Student: Which surface of the target does this binder cover?

Tutor: It covers parts of two helices and the neighbouring N-terminal loop of a DUF5133 domain-containing protein, where charged and nonpolar side chains lie together. All the structures and outcomes we discuss are computed, with none measured.

Student: The target sequence is MLMAHPAVLEELLRRYEELRTRHGEAAARQLEDVSYTLCVSTGTRDIAAALTVARDQLRRSAPRRDDVVSA

The starting design, an 87-residue minibinder, is SEATKQAEINALRGEMNEVLANDSLFKSPEAKQKAKELVEELVRKARNNEPFDEAEILEIEKYFKPEAEGEVKVMITLLLLLADDVQ

Modelled complex:
């Protein structure tokens, strides 16, 4: 099982947070798929664990990066 | 920024290509090649700010074997993230 690229993890987390606030069958299905993808990408079996691991991995992979500052 | 968008597209393409590398997931070598072509076309659209809809994304499923349901979910999710980069 391969660890996801940090940029992909960040996008997955953003999508998860967006979807969890929406209603409807399509949003629920997409939330299930995003949650599954997060679990796979983090090597975990449930979404709570996946979120913890993903957020921790993003903290560890976030070096000093003031060179990407929007003007 | 444009540089950030391109980096995100590159990362998504890389993750999708890791899934696509497993020959055993596809109905045939031809199906694998068509899945790769679909992904590259959607990546091209994203890089050029050309929109694509969910129907185009869902086409990816038909190239995979039925037992690859989990990998299809991953691919659809990654392609939906790619579509968001068009915006």
């Amino acid at each position: 099982m391969l660890m996801a690229h940090p940029a992909v993890l960040e996008e997955l987390l953003r999508r998860y947070e967006e979807l969890r606030t929406r209603h409807g069958e399509a949003a629920a299905r997409q939330l299930e798929d995003v949650s599954y993808t997060l679990c796979v990408s983090t090597g975990t079996r449930d979404i709570a664990a996946a979120l913890t691991v993903a957020r921790d991995q993003l903290r560890r992979s976030a070096p000093r990066r003031d060179d990407v500052v929007s003007a | 920024s444009e540089a950030t968008k391109q980096a995100e597209i590159n990362a998504l393409r890389g993750e999708m290509n890791e899934v696509l590398a497993n020959d055993s997931l596809f109905k045939s070598p031809e199906a694998k090649q068509k899945a790769k072509e679909l992904v590259e076309e959607l990546v091209r659209k994203a890089r050029n700010n050309e929109p694509f809809d969910e129907a185009e994304i869902l086409e990816i499923e038909k190239y995979f074997k039925p037992e690859a349901e989990g990998e299809v979910k991953v691919m659809i999710t990654l392609l939906l993230l790619l579509a968001d980069d068009v915006q």

How do they meet?

Tutor: The binder's first helix lies against target His5, Val8 and Glu11. Its fourth helix spans both target helices, from Tyr36 and Thr37 across to Leu12 and Arg15.

Student: What does the binder mutation p.Asp85Met do?

Tutor: The predicted effect is neutral. On the fourth helix, Asp85 sits near the like charge of target Glu11, whereas methionine rests against that residue. Binder Glu8, Glu15 and Lys73 each lose a contact, perhaps offsetting any relief from repulsion. The starting design stays.

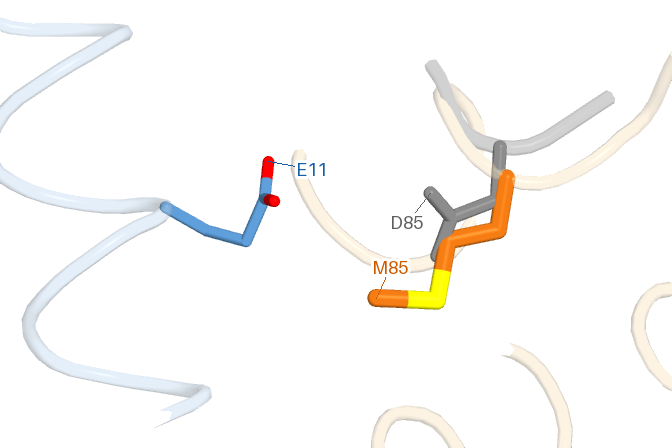
The p.Asp85Met mutation beside target Glu11, with the old side chain gray, the new one orange and the target blue. In every panel, a dashed line is a polar contact in that particular model; some don't hold up in repeat predictions, and the text doesn't count them.

Student: And p.Lys73Asn/p.Val74Thr, on the same helix?

Tutor: This pair is predicted to destabilize the complex greatly. Binder Lys73 lies against target Asp33 and Tyr36, and Val74 against Tyr36 and Thr37. In the variant the binder shifts: Asn73 meets target Val34 and hydrogen-bonds to Thr37, while Thr74 has no lasting partner. Neither mutation can be blamed alone.

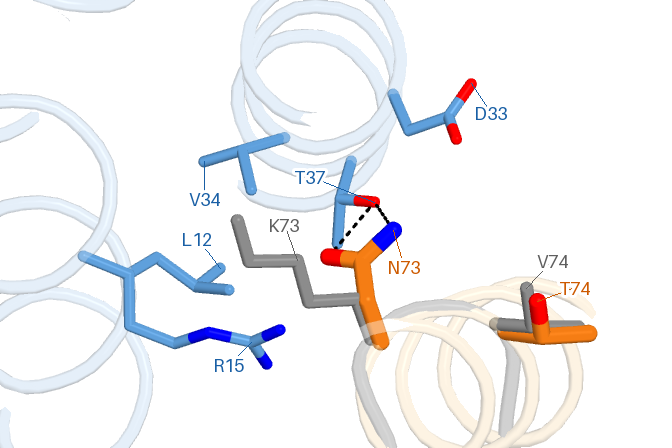
The p.Lys73Asn/p.Val74Thr mutations with target Asp33, Val34 and Thr37, the old binder superimposed on the new pose.

Student: What about p.Glu15Ser, on the first helix?

Tutor: It is predicted to improve binding, and becomes the best design so far. Glutamate contacts target His5 and Val8 and hydrogen-bonds to the His5 backbone. Serine only grazes this region, but binder Glu18 gains a hydrogen bond to the backbone of target Met3. A smaller side chain may let the loop settle against the helix.

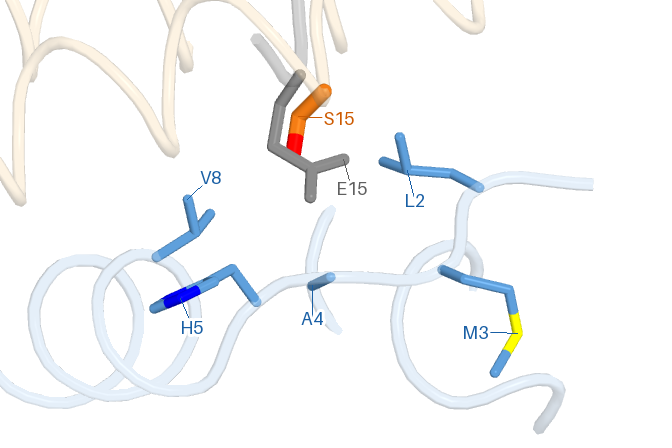
The p.Glu15Ser mutation with target Leu2, Met3, Ala4, His5 and Val8.

Student: How does p.Ala11Val/p.Glu18Phe fare on that background?

Tutor: The predicted effect is strongly negative. Beforehand, binder Ala11 touches target His5, and binder Glu18 touches target Leu2 while bonding to Met3. The variant cannot be placed reliably, so its contacts are unknown. Valine adds bulk and phenylalanine cannot make that hydrogen bond, and either might matter.

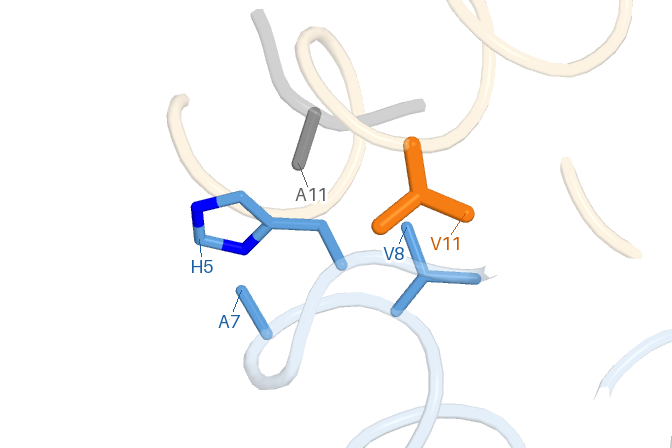
The p.Ala11Val mutation, superimposed on the earlier pose, with target His5, Ala7 and Val8.

Student: What happens with p.Glu8His?

Tutor: It is predicted to impair binding. On the first helix, histidine touches target Glu11 as glutamate does, and removes a pairing of like charges. That looks helpful, so the contacts do not explain this result.

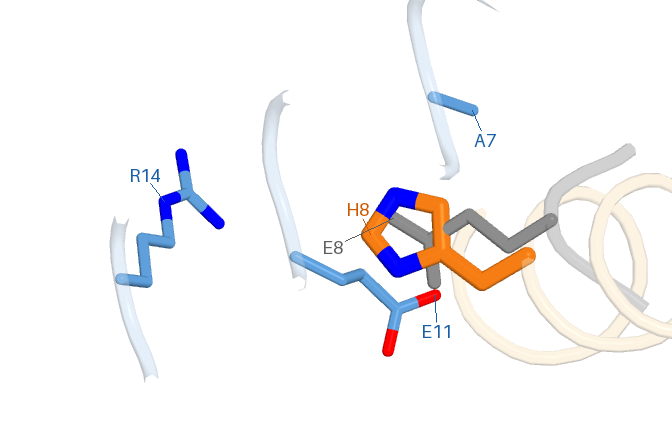
The p.Glu8His mutation with target Ala7, Glu11 and Arg14.

Student: And p.Leu81Gln, on the fourth helix?

Tutor: This is predicted to diminish binding sharply. Binder Leu81 nestles among target Glu11, Leu12 and Arg15, while the glutamine variant has no dependable placement. The target's leucine and the carbon stems of its charged neighbours probably form a greasy patch that suits a polar amide poorly.

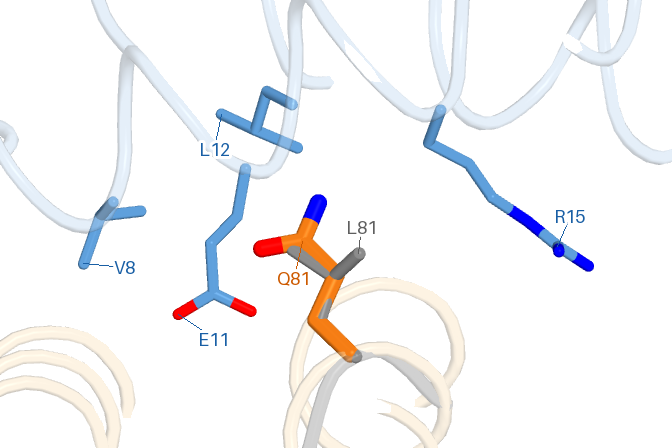
The p.Leu81Gln mutation, overlaid on the earlier pose, with target Val8, Glu11, Leu12 and Arg15.

Student: What does p.Lys73His do?

Tutor: It is predicted to destabilize the complex severely. Binder Lys73 lies against target Asp33 here, and with histidine the binding arrangement becomes uncertain. A shorter, mostly uncharged ring may be a poor substitute for a flexible, positive chain beside an acidic surface.

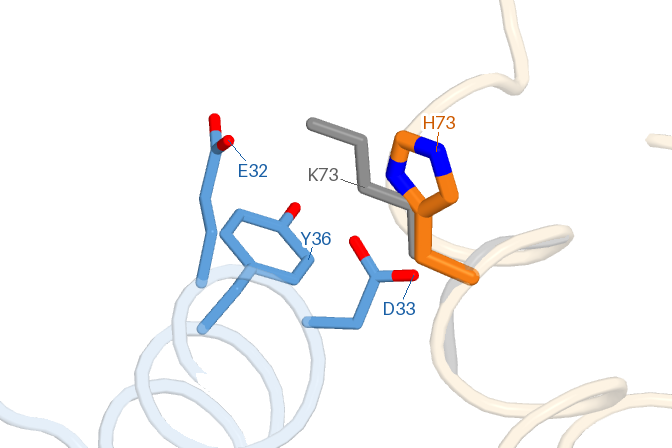
The p.Lys73His mutation, placed on the earlier pose, with target Glu32, Asp33 and Tyr36.

Student: How about p.Leu80His?

Tutor: The predicted effect is positive, so His80 joins Ser15 in the best design so far. Binder Leu80 touches target Gln30 at the start, but by now has no consistent partner. Histidine rests against target Arg15, and its polar ring plausibly suits that charged neighbour better.

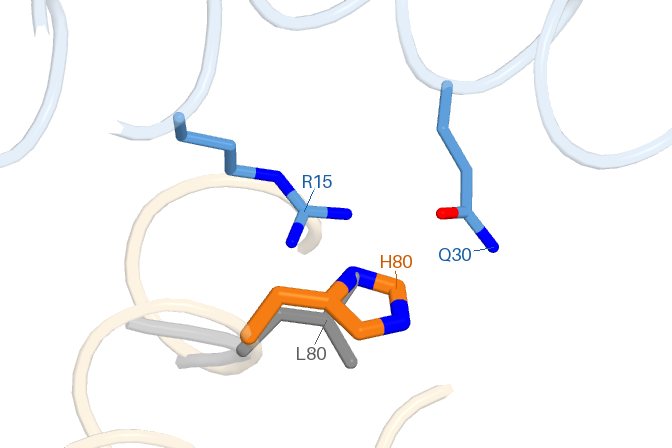
The p.Leu80His mutation with target Arg15 and Gln30.

Student: What follows from p.Ser15Phe?

Tutor: It is predicted to impair binding greatly. Serine skims target Leu2, Met3 and Val8, whereas phenylalanine presses against Ala4 and Val8. Binder Glu18 loses its bond to the target Met3 backbone, suggesting that the ring holds the loop away. Added contact need not mean a better fit.

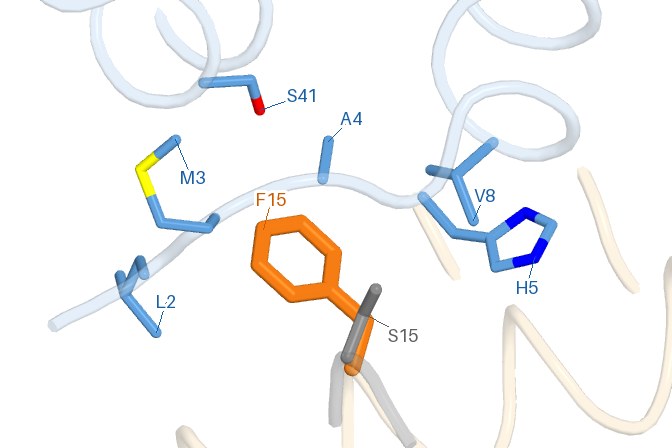
The p.Ser15Phe mutation with target Leu2, Met3, Ala4 and Val8.

Student: And p.Ser15His/p.His80Arg together?

Tutor: They are predicted to diminish binding. In place of serine's light touch, His15 contacts target Ala4, Val8 and Ser41, hydrogen-bonding to the last. However, the binder shifts and its Glu18 loses the bond to target Met3. Arg80 also lacks histidine's contact with target Arg15, possibly through charge repulsion. Either mutation could be responsible.

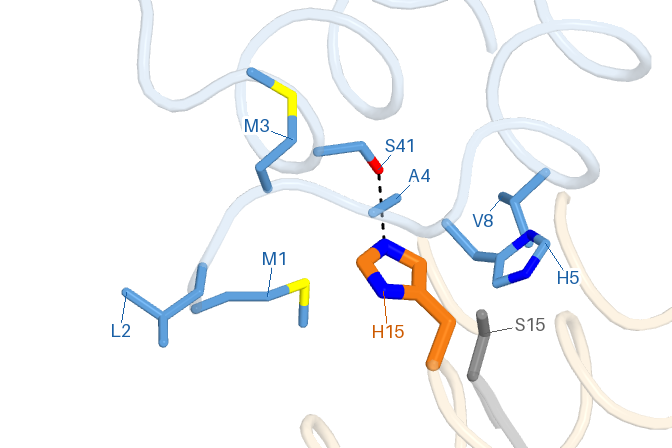
The p.Ser15His mutation with target Met3, Ala4, Val8 and Ser41.

Student: What about p.Asp84Trp, near the end of the fourth helix?

Tutor: Here the predicted effect is negative and large. Binder Asp84 forms a salt bridge with target Arg15. Tryptophan spreads over target Arg14, Arg15 and Glu18 but offers no charge, and binder His80 loses its contact with that same Arg15. Charge pairing seems more valuable here than broad coverage.

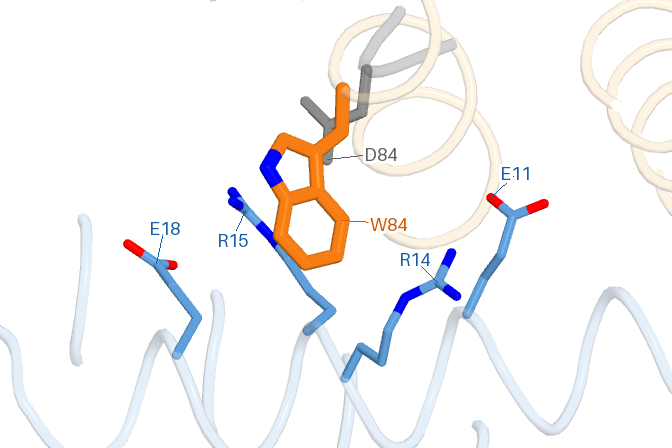
The p.Asp84Trp mutation with target Glu11, Arg14, Arg15 and Glu18.

Student: How does p.Lys73Ala/p.His80Tyr compare?

Tutor: The combination is predicted to destabilize the complex. Binder Lys73 now forms a salt bridge with target Glu32 and lies along Asp33 and Tyr36, and alanine retains only the Asp33 contact. Binder Tyr80 keeps histidine's contact with target Arg15 and adds Gln30. Losing lysine is a plausible cause, though this variant does not isolate it.

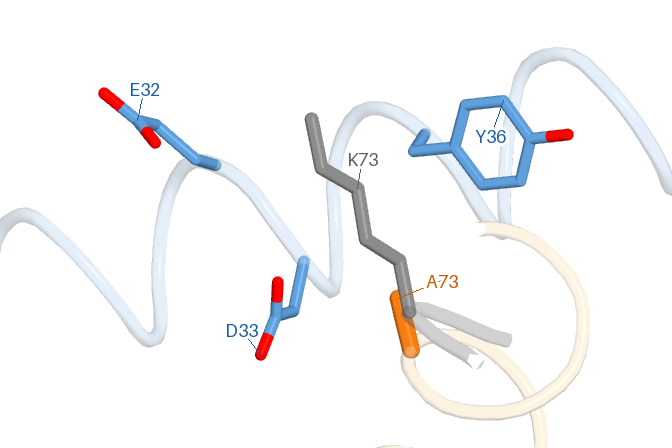
The p.Lys73Ala mutation with target Glu32, Asp33 and Tyr36.

Student: And p.Gly70Arg/p.Leu81Phe?

Tutor: These are predicted to impair binding severely. Before the change, binder Gly70, early in the fourth helix, just brushes target Tyr36, and Leu81 sits against target Glu11, Leu12 and Arg15. Afterwards no trustworthy arrangement emerges. Both mutations add bulk, so crowding at either site is possible.

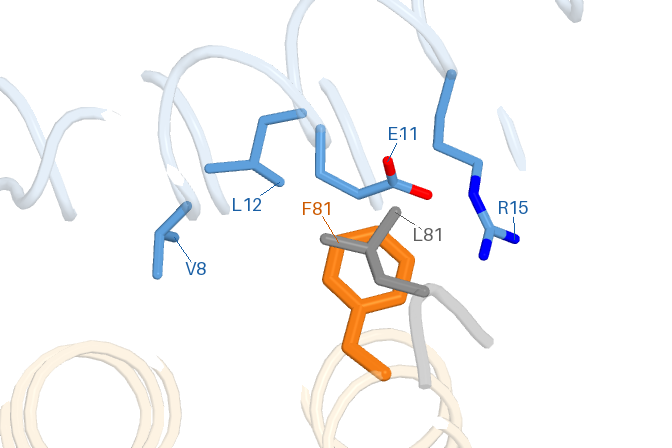
The p.Leu81Phe mutation, superimposed on the earlier pose, with target Val8, Glu11, Leu12 and Arg15.

Student: What does p.Glu8Thr/p.Ile76Arg do?

Tutor: It is predicted to boost binding, and both mutations enter the best design so far. Thr8 removes a negative charge beside target Glu11 and only grazes target Val8. On the fourth helix, where Ile76 has no lasting contact, arginine forms a salt bridge with target Asp33.

Binder Thr4, Ala7 and Lys73 also gain contacts with target Glu11, His5 and Glu32, respectively, and binder Asp85 no longer sits close to target Glu11. Meanwhile, binder Leu12 leaves target Val8, and binder Glu18 loses its bond to target Met3. Better charge matching may explain the gain, but the credit belongs to the pair.

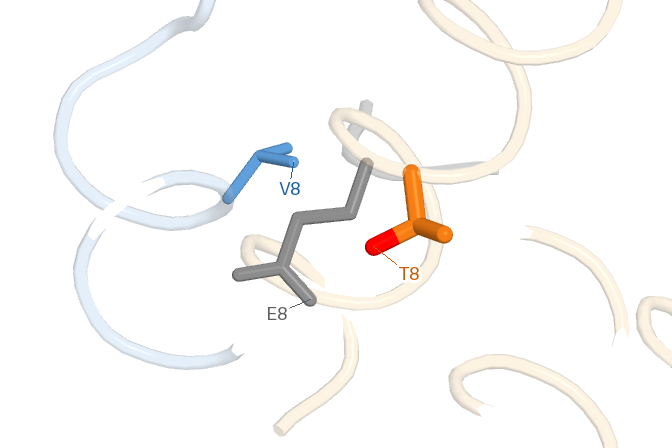
The p.Glu8Thr mutation with target Val8, the old binder overlaid on the new pose.

Student: What happens with p.Lys73Ile?

Tutor: Its predicted effect is negative. Isoleucine preserves the contacts with target Asp33 and Tyr36 but gives up Glu32, salt bridge included. Binder Val74 gains target Val40, yet binder Thr77 and His80 lose hydrogen bonds to the target's Asp33 backbone and Arg15, respectively. Nonpolar contact apparently cannot replace lysine's charge and reach.

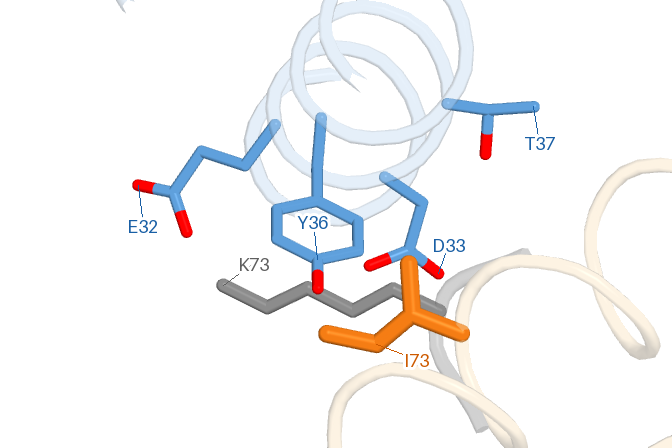
The p.Lys73Ile mutation with target Glu32, Asp33, Tyr36 and Thr37.

Student: And p.Gly70Ile?

Tutor: Predicted binding is essentially unchanged, so glycine stays. Isoleucine rests against target Tyr36, which glycine hardly reaches. Binder Val74 trades target Tyr36 for Val40, while binder Lys73 gains a salt bridge with target Asp33 and loses its packing against Glu32. These exchanges seem to cancel.

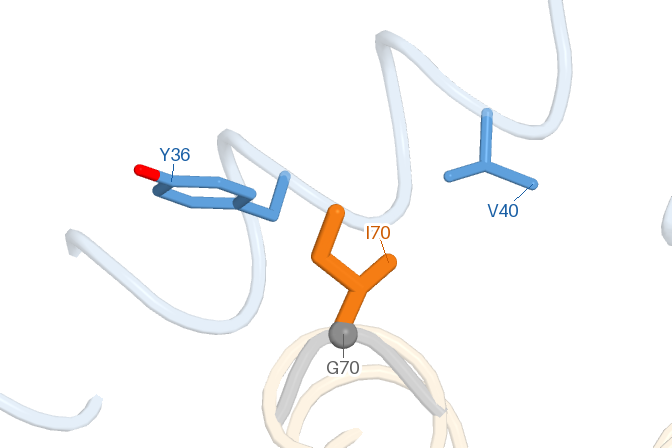
The p.Gly70Ile mutation with target Tyr36 and Val40.

Student: Which design is best overall?

Tutor: The one carrying p.Glu8Thr/p.Glu15Ser/p.Ile76Arg/p.Leu80His. Together these mutations are predicted to improve binding greatly over the start, and the interface is modelled with confidence.

Its sequence is SEATKQATINALRGSMNEVLANDSLFKSPEAKQKAKELVEELVRKARNNEPFDEAEILEIEKYFKPEAEGEVKVMRTLLHLLADDVQ

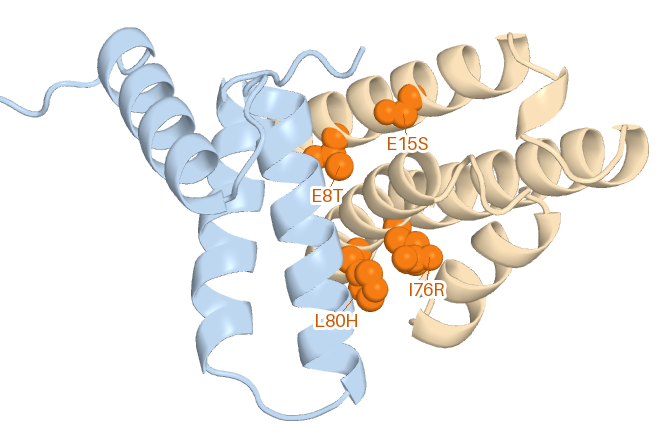
The whole final complex, with the target pale blue, the binder pale orange and side chains that differ from the start as orange spheres.

Student: So what does this target want from a binder?

Tutor: The predictions favor a fourth helix with a largely nonpolar centre and complementary charges on either side. Centrally, binder Val74 covers target Tyr36 and Thr37, binder Thr77 touches target Val34 and hydrogen-bonds to Thr37, and binder Leu81 meets target Leu12. On one side, the long, positive Lys73 and Arg76 pair with target Glu32 and Asp33. On the other, the His80 ring and negative Asp84 hold target Arg15. From the third helix, binder Glu54 adds a salt bridge with target Arg29.

On the first helix, they favor small side chains: serine at 15 and, at least alongside Arg76, threonine at 8. Binder Glu18 reaches the target's N-terminal backbone, at Met1 in the final design.

The predictions argue against bulk at binder position 15, histidine at 8, glutamine at 81, and giving up the charge at 73 or 84, even for a side chain that covers more of the target.